Student: The target is a CpXC domain-containing protein from Bacillota: MKERMIETECPFCGHSFYIKRDTLIITTMSPLAVERLLDRTYFSHLCSRCHKLFYLTYPLMVRNPKKRYSLLLTEQKDVSGFDPEERVVVVKNVPQFYLAFHLLENDLNFKVVLNKKKRIEDKYKKMIWFDGYDDKNHCLWFDVDGENKAVLLSKEEEKNIHIVYNQAV

The starting minibinder is: MKLLRKYLDDDEAEDLLEKFLYIYKENSEEEMIRYFKIFMRMFVGGLTDEELKELFDELIEEVKKEQ

Predicted complex (target, then binder):
């Protein structure tokens, strides 16, 4: 019945309250939602009692009709019915969702970025966020636990950075 | 939107009508039907093909009224 209203508990103080969430976002209709997805605040919620910030995960579908992709955050294993020509990306958690959204919105090659992200994760063992491709400096920028790190791209990787393939089921 | 309100509250039904009208206008009726089916399977689930058909017939009628 009330799919947009979710009852939740603050993980810090136990305060129980309702949040209102989207189910379908169409990027061309919702510039504010796009901003919050790009700056990674979309799934952030503030407890009205203790004022601590926490993250809440719930299913979300994002469609960009101009770039012709759909991005889904879901636990469902079978997602079907899409146009074979549309790019469909399915992820299971919020960090993957934010990364996928950034890549899709900027027409970036998932394989190139994910390979570099994996190397940084293996090296630093810290929280990693992708901040973007820098064509002037031939690098990808990552946030490693609050510190900016540049990862250089080879000439071959940079040739491929805007080659977009359907990388997900 | 009598049938849709069996599965969705008033706020969500209004929001979805707006979004599906947008798809209808910007793309096509075929695309609107496609995304409606995907949405109902993802967020409602457990619907038969007959139930889905009844729901999108209602949606199509509502969208054409809003034109």
């Amino acid at each position: 019945m009330k799919e947009r209203m979710i009852e939740t508990e603050c993980p810090f103080c136990g305060h129980s309250f309702y949040i209102k969430r989207d189910t379908l976002i169409i990027t061309t209709m919702s510039p504010l939602a796009v901003e919050r997805l790009l700056d990674r605040t979309y799934f952030s919620h503030l407890c009205s009692r203790c004022h601590k910030l926490f993250y809440l995960t719930y299913p979300l579908m994002v469609r960009n009709p101009k770039k012709r992709y759909s991005l889904l955050l879901t636990e469902q294993k079978d997602v079907s019915g899409f146009d074979p020509e549309e790019r469909v990306v399915v992820v299971k958690n919020v960090p993957q969702f934010y990364l996928a959204f950034h890549l899709l919105e900027n027409d970036l090659n998932f394989k190139v970025v994910l390979n570099k992200k994996k190397r940084i994760e293996d090296k630093y063992k810290k929280m990693i966020w992708f901040d973007g491709y820098d064509d002037k400096n031939h690098c990808l920028w990552f946030d490693v636990d609050g510190e900016n790190k540049a990862v250089l791209l080879s000439k071959e990787e940079e040739k491929n950075i805007h080659i977009v393939y359907n990388q997900a089921v | 939107m009598k049938l849709l309100r069996k599965y969705l509250d008033d706020d969500e039904a209004e929001d979805l009508l707006e979004k599906f009208l947008y798809i209808y206008k910007e793309n096509s009726e075929e695309e609107m039907i496609r995304y409606f089916k995907i949405f109902m399977r993802m967020f409602v689930g457990g619907l038969t093909d007959e139930e889905l058909k009844e729901l999108f017939d209602e949606l199509i009628e509502e969208v054409k009224k809003e034109q």

Where do they meet?

Tutor: Mainly along the binder's second and third helices. These face the target's N-terminal loop, its Thr23–Met29 stretch, strands carrying Met61, Arg63 and Leu72, and the Gln76–Glu86 loop. All structures and binding effects here are computed, not measured.

Student: Binder Asp9 rests on target Lys2, and binder Met42 on target Met61, Leu72 and Thr74. Do Asp9→Asn and Met42→Glu favour complex formation?

Tutor: They are predicted to disfavour it strongly, and no reliable pose emerges. Burying a charge among hydrophobic side chains may be costly, though neither mutation is tested alone.

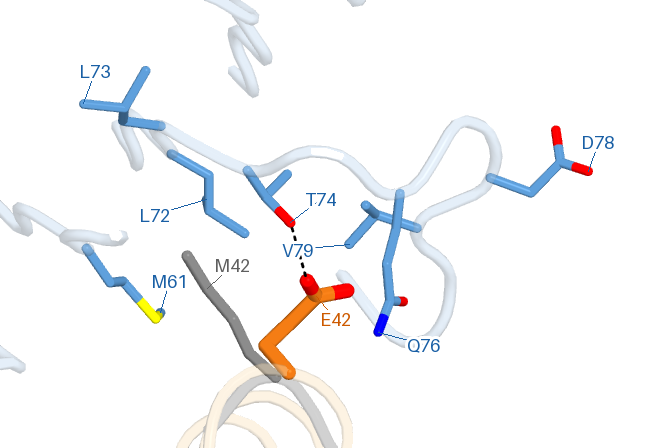
Met42→Glu near target Met61, Leu72 and Thr74, with the old side chain gray, the new one orange and target residues blue. Each close-up shows one of several predicted models, with close polar atoms joined by dashes; the description keeps to bonds found in a majority of the models.

Student: Binder Glu12 lies against target Glu3 and Arg4, while binder Arg41 grazes target Gln76. What happens with Glu12→Asp and Arg41→Ser?

Tutor: Predicted binding increases, and this becomes the parent sequence. Asp12 hydrogen-bonds to the backbone of target Glu3 and Arg4 and salt-bridges Arg4; Ser41 makes a backbone hydrogen bond to target Gln76. Shorter side chains may fit more closely, but either mutation could be responsible.

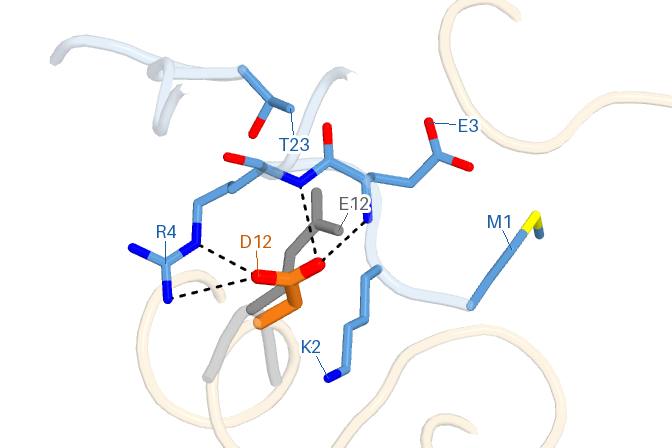
Glu12→Asp beside target Glu3 and Arg4.

Student: Binder Val44 only brushes target Met1. How does Val44→Met change affinity?

Tutor: It probably lowers it. Met44 does pack against target Met1, so the contacts don't explain the loss.

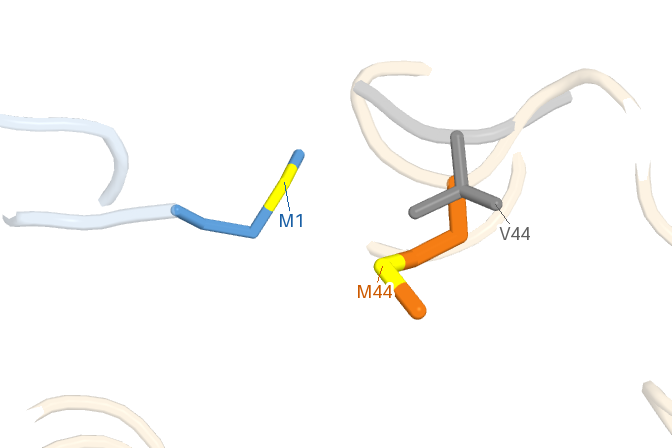
Val44→Met beside target Met1.

Student: Binder Asp9 now touches target Met1 and Lys2, with a backbone hydrogen bond to Met1. Is Asp9→Tyr an improvement?

Tutor: No, a predicted step backward. Tyr9 touches both residues, but that bond disappears, as does one from binder Asp11 to target Arg4. The ring may disturb the backbone pairing.

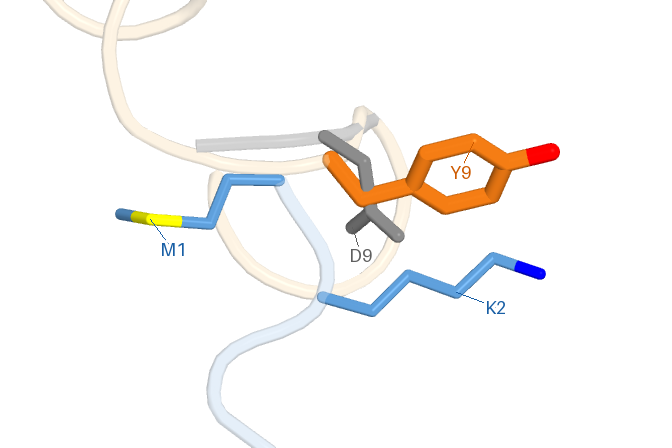
Asp9→Tyr beside target Met1 and Lys2.

Student: Binder Phe39 contacts target Thr23 and Leu24; binder Phe43 contacts target Thr23, Pro59 and Leu60. Do Phe39→Tyr and Phe43→Ile make a stronger partner?

Tutor: No, a much weaker one in the model. Tyr39 gains a hydrogen bond to target Thr23, but Ile43 hardly reaches target Pro59. Losing the ring's packing may outweigh the new bond.

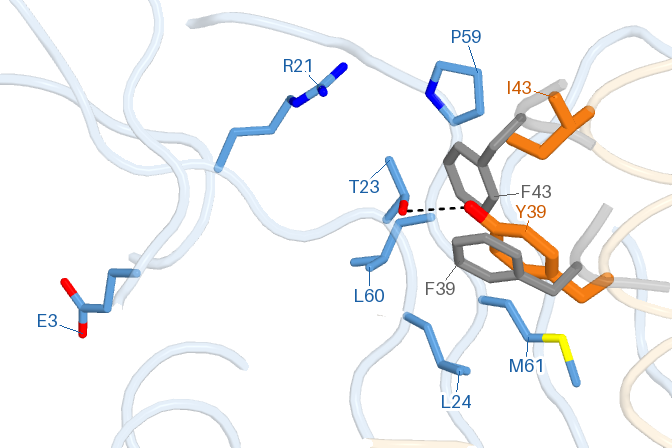
Phe39→Tyr and Phe43→Ile near target Thr23, Leu24 and Pro59.

Student: Binder Lys19 hydrogen-bonds to target Leu24's backbone and lies along Ile26 and Met29. Binder Arg34 salt-bridges target Asp83 and Glu86. Do Lys19→Gly and Arg34→Lys leave binding intact?

Tutor: They are expected to change it greatly, for the worse. Gly19 loses the bond and nearly all the packing, and Lys34 keeps only the bridge to target Asp83. Glycine may also loosen the helix.

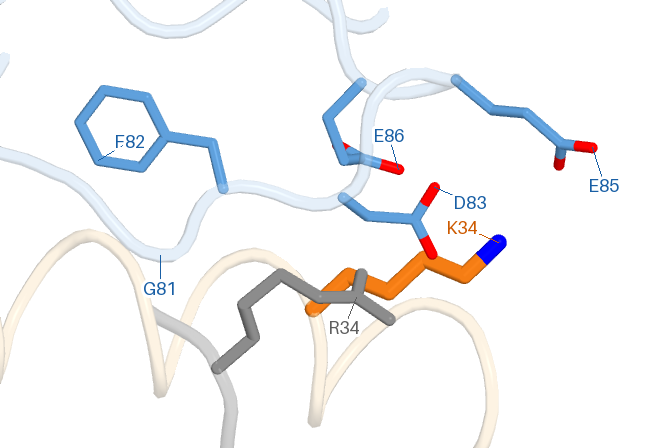
Arg34→Lys near target Asp83 and Glu86.

Student: Binder Ile38 sits on target Met61, Leu72 and Phe82. Is the complex favoured by Ile38→Leu together with Phe43→Ile, beside target Pro59?

Tutor: It is strongly disfavoured in the prediction. Leu38 trades target Leu72 and Phe82 for Gly81 and Val88, and Ile43 again makes little contact. Either could spoil the fit.

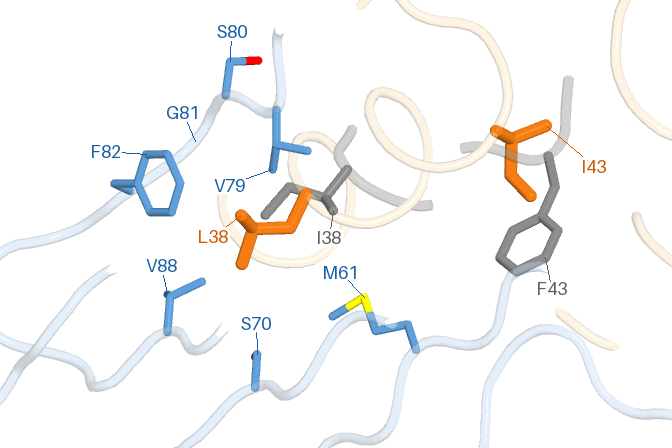
Ile38→Leu and Phe43→Ile, with target Met61, Phe82 and Val88.

Student: Binder Tyr22 covers target Ile26, Thr28, Met29 and Pro65, hydrogen-bonding to Thr28. What happens with Tyr22→Leu plus Phe39→Val, beside target Thr23 and Leu24?

Tutor: Predicted binding falls sharply. Leu22 keeps only target Ile26 and Met29, and Val39 only Leu24. Both seem too small to replace the rings.

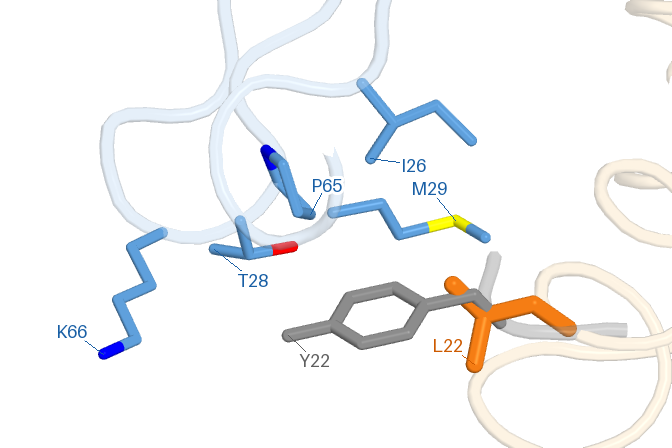
Tyr22→Leu near target Ile26, Thr28 and Met29.

Student: Binder Leu8 touches target Glu3. How does Leu8→His affect affinity, with Tyr22→Thr on that same Ile26–Met29 patch?

Tutor: It probably lowers it greatly. His8 adds a backbone hydrogen bond to target Lys2, but Thr22 reaches only target Met29, likely leaving the patch poorly covered.

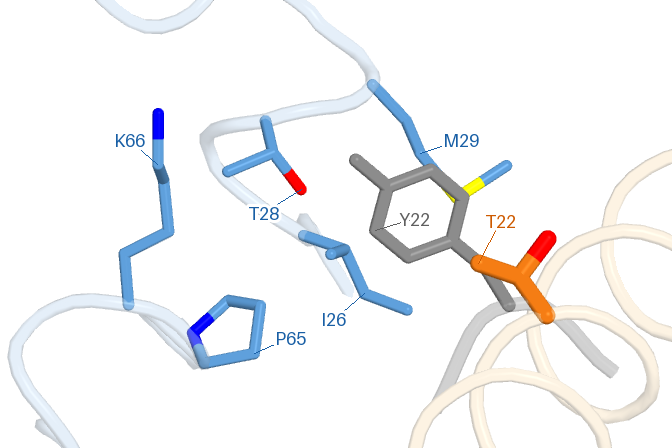
Tyr22→Thr near target Ile26, Thr28 and Met29.

Student: Binder Leu16 skims target Leu24. Does Leu16→Glu, with Tyr22→His beside target Thr28, improve on the parent sequence?

Tutor: No, it is a large predicted step backward. Glu16 salt-bridges target Arg4 and hydrogen-bonds to Thr23. His22 keeps the bond to target Thr28 but packs only against Ile26 and Met29. Polar contacts may not make up for lost hydrophobic surface.

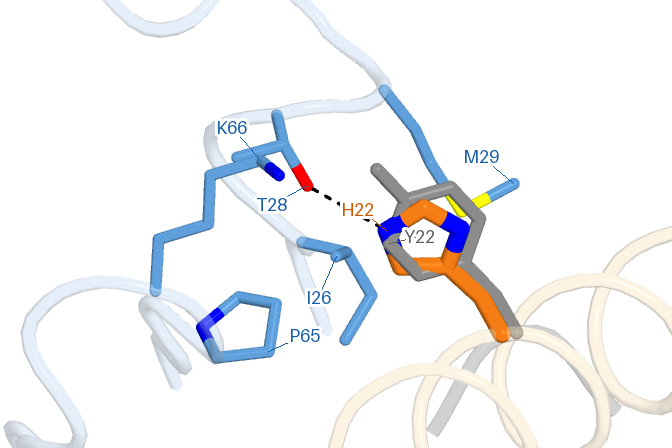
Tyr22→His near target Ile26, Thr28 and Met29.

Student: Binder Glu31 salt-bridges target Arg63 and Arg68. Does Glu31→Asp, with Leu16→Arg near target Leu24, give a stronger partner?

Tutor: No, a far weaker one by prediction, with no dependable pose. Asp31 might fall short of the arginines, or Arg16 might repel target Arg4.

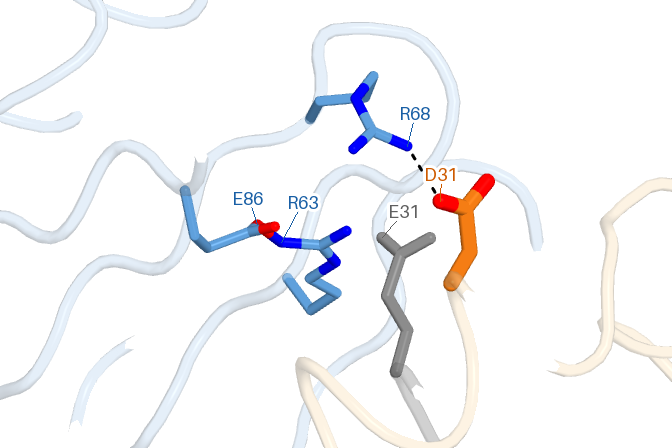
Glu31→Asp near target Arg63, Arg68 and Glu86.

Student: Should I expect Phe43→Lys alone, against target Thr23, Pro59 and Leu60, to change binding?

Tutor: Yes, much for the worse in the model. Lys43 hydrogen-bonds to target Thr23, but the packing vanishes and the binder shifts. This suggests the ring helps seat it.

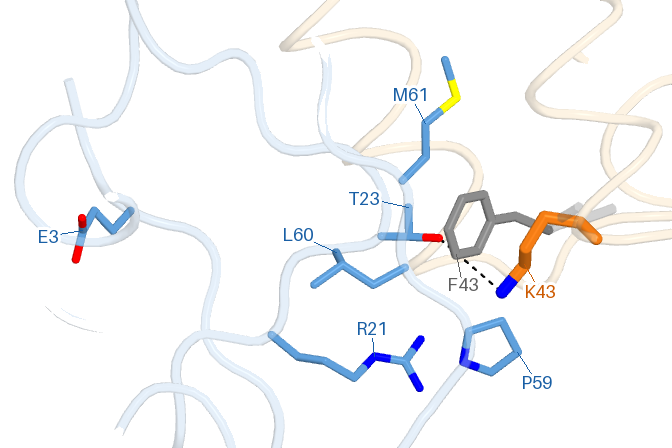
Phe43→Lys near target Thr23, Pro59 and Leu60.

Student: Does Arg34→Tyr, at the salt bridges to target Asp83 and Glu86, favour the complex?

Tutor: It is predicted to, and becomes the parent sequence. Tyr34 gives up both bridges and packs against target Phe82 and Asp83. Exposed salt bridges often contribute little, so a ring may suit this loop better.

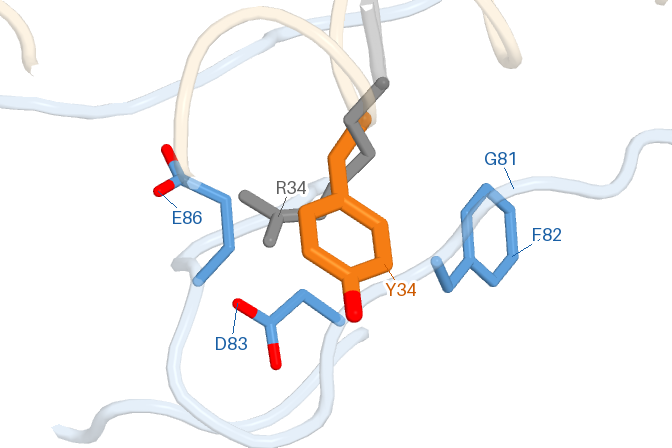
Arg34→Tyr near target Phe82, Asp83 and Glu86.

Student: From those contacts, what happens with Tyr34→Arg plus Phe43→Ile, where the binder now touches target Glu3, Thr23 and Pro59?

Tutor: Predicted binding drops steeply, with no convincing pose. The previous parent sequence docks with Arg34 and differs only at position 43, which implicates Ile43.

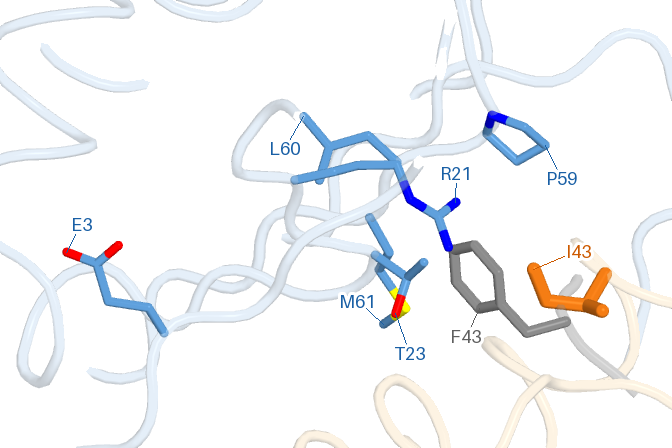
Phe43→Ile near target Glu3, Thr23 and Pro59.

Student: Binder Ile23 touches target Ile26 and Pro65, and binder Tyr34 target Phe82 and Asp83. How do Ile23→Leu and Tyr34→His change affinity?

Tutor: They probably raise it, and both enter the parent sequence. Leu23 keeps the same partners, while His34 rests on target Asp83 and hydrogen-bonds to Gly81's backbone. That bond may help, as may leucine's preference for helices.

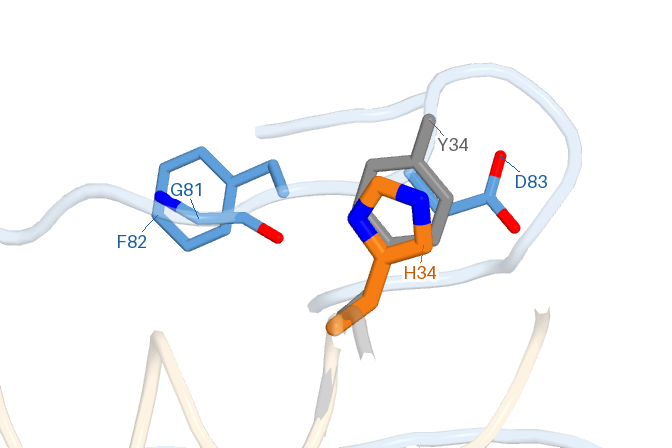
Tyr34→His near target Gly81, Phe82 and Asp83.

Student: Binder Tyr7 grazes target Met1, and binder Tyr35 packs and hydrogen-bonds with target Arg63. Are Tyr7→Ala and Tyr35→Trp an improvement?

Tutor: No, they are predicted roughly equal, so the parent sequence stays. Ala7 makes no lasting contact. Trp35 loses the bond but adds target Leu24 and Met61, perhaps an even trade.

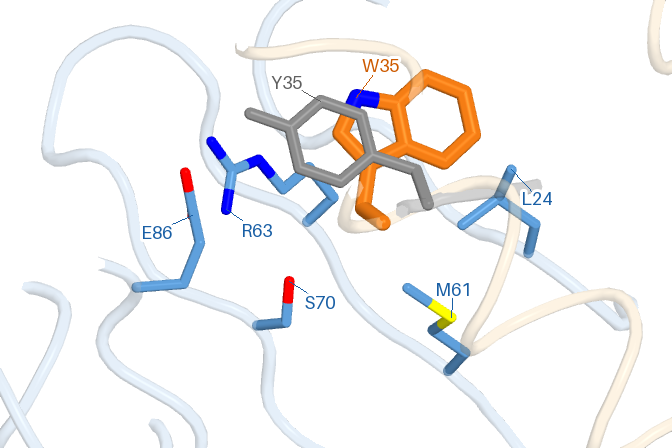
Tyr35→Trp near target Leu24, Met61 and Arg63.

Student: Binder Lys19 still bonds to target Leu24's backbone. Does Lys19→Glu make a stronger partner?

Tutor: No, the model gives a much weaker one, without a trustworthy pose. Glutamate cannot donate a hydrogen bond to a backbone carbonyl, which likely matters here.

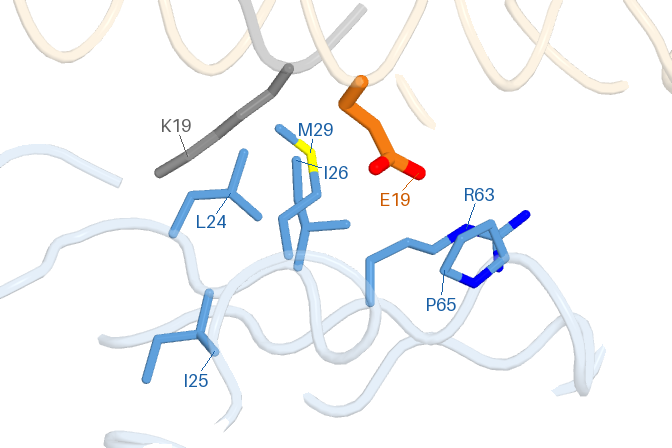
Lys19→Glu near target Leu24, Ile26 and Met29.

Student: Do Leu23→Trp, against target Ile26 and Pro65, and Phe43→Ser, against target Thr23 and Pro59, leave binding intact?

Tutor: They are predicted to worsen it greatly, and no reliable pose forms. Trp23 may crowd its site, while Ser43 removes the ring's packing.

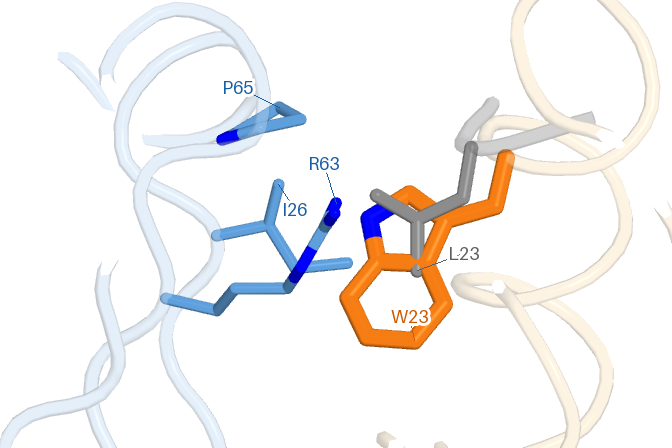
Leu23→Trp near target Ile26, Arg63 and Pro65.

Student: Which design is best overall?

Tutor: The one carrying Glu12→Asp, Ile23→Leu, Arg34→His and Arg41→Ser, predicted to bind far better than the start: MKLLRKYLDDDDAEDLLEKFLYLYKENSEEEMIHYFKIFMSMFVGGLTDEELKELFDELIEEVKKEQ

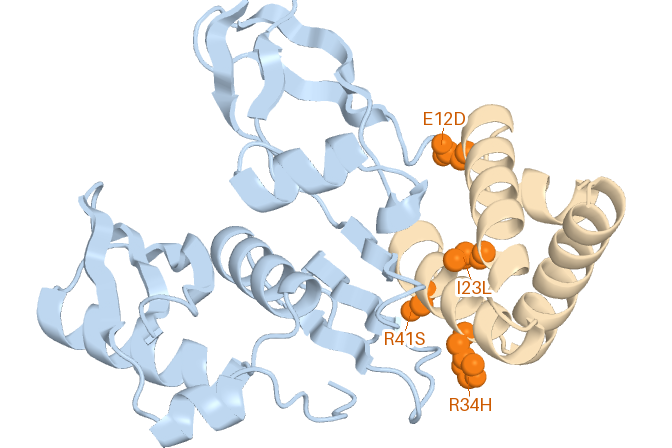
The final complex, with the target pale blue, the binder pale orange and the changed side chains as orange spheres.

Student: What does this target want from a binder?

Tutor: The predictions favour Phe43 against target Thr23 and Pro59, Lys19 bonding to target Leu24's backbone, and Asp9 beside the target's N-terminus; single mutations support each. Binder position 34 does well with a ring, tyrosine or histidine, near target Asp83.

Paired mutations give less certain support to Tyr22 over target Ile26–Met29, hydrophobic Ile38, Phe39 and Met42, and Glu31 near target Arg68. They also favour short Asp12 and Ser41 and a mid-sized Leu23, with either tyrosine or tryptophan at 35.

The predictions argue against losing the rings at binder positions 22 and 43, placing acids at 19 or 42, and swapping in tyrosine at 9 or methionine at 44.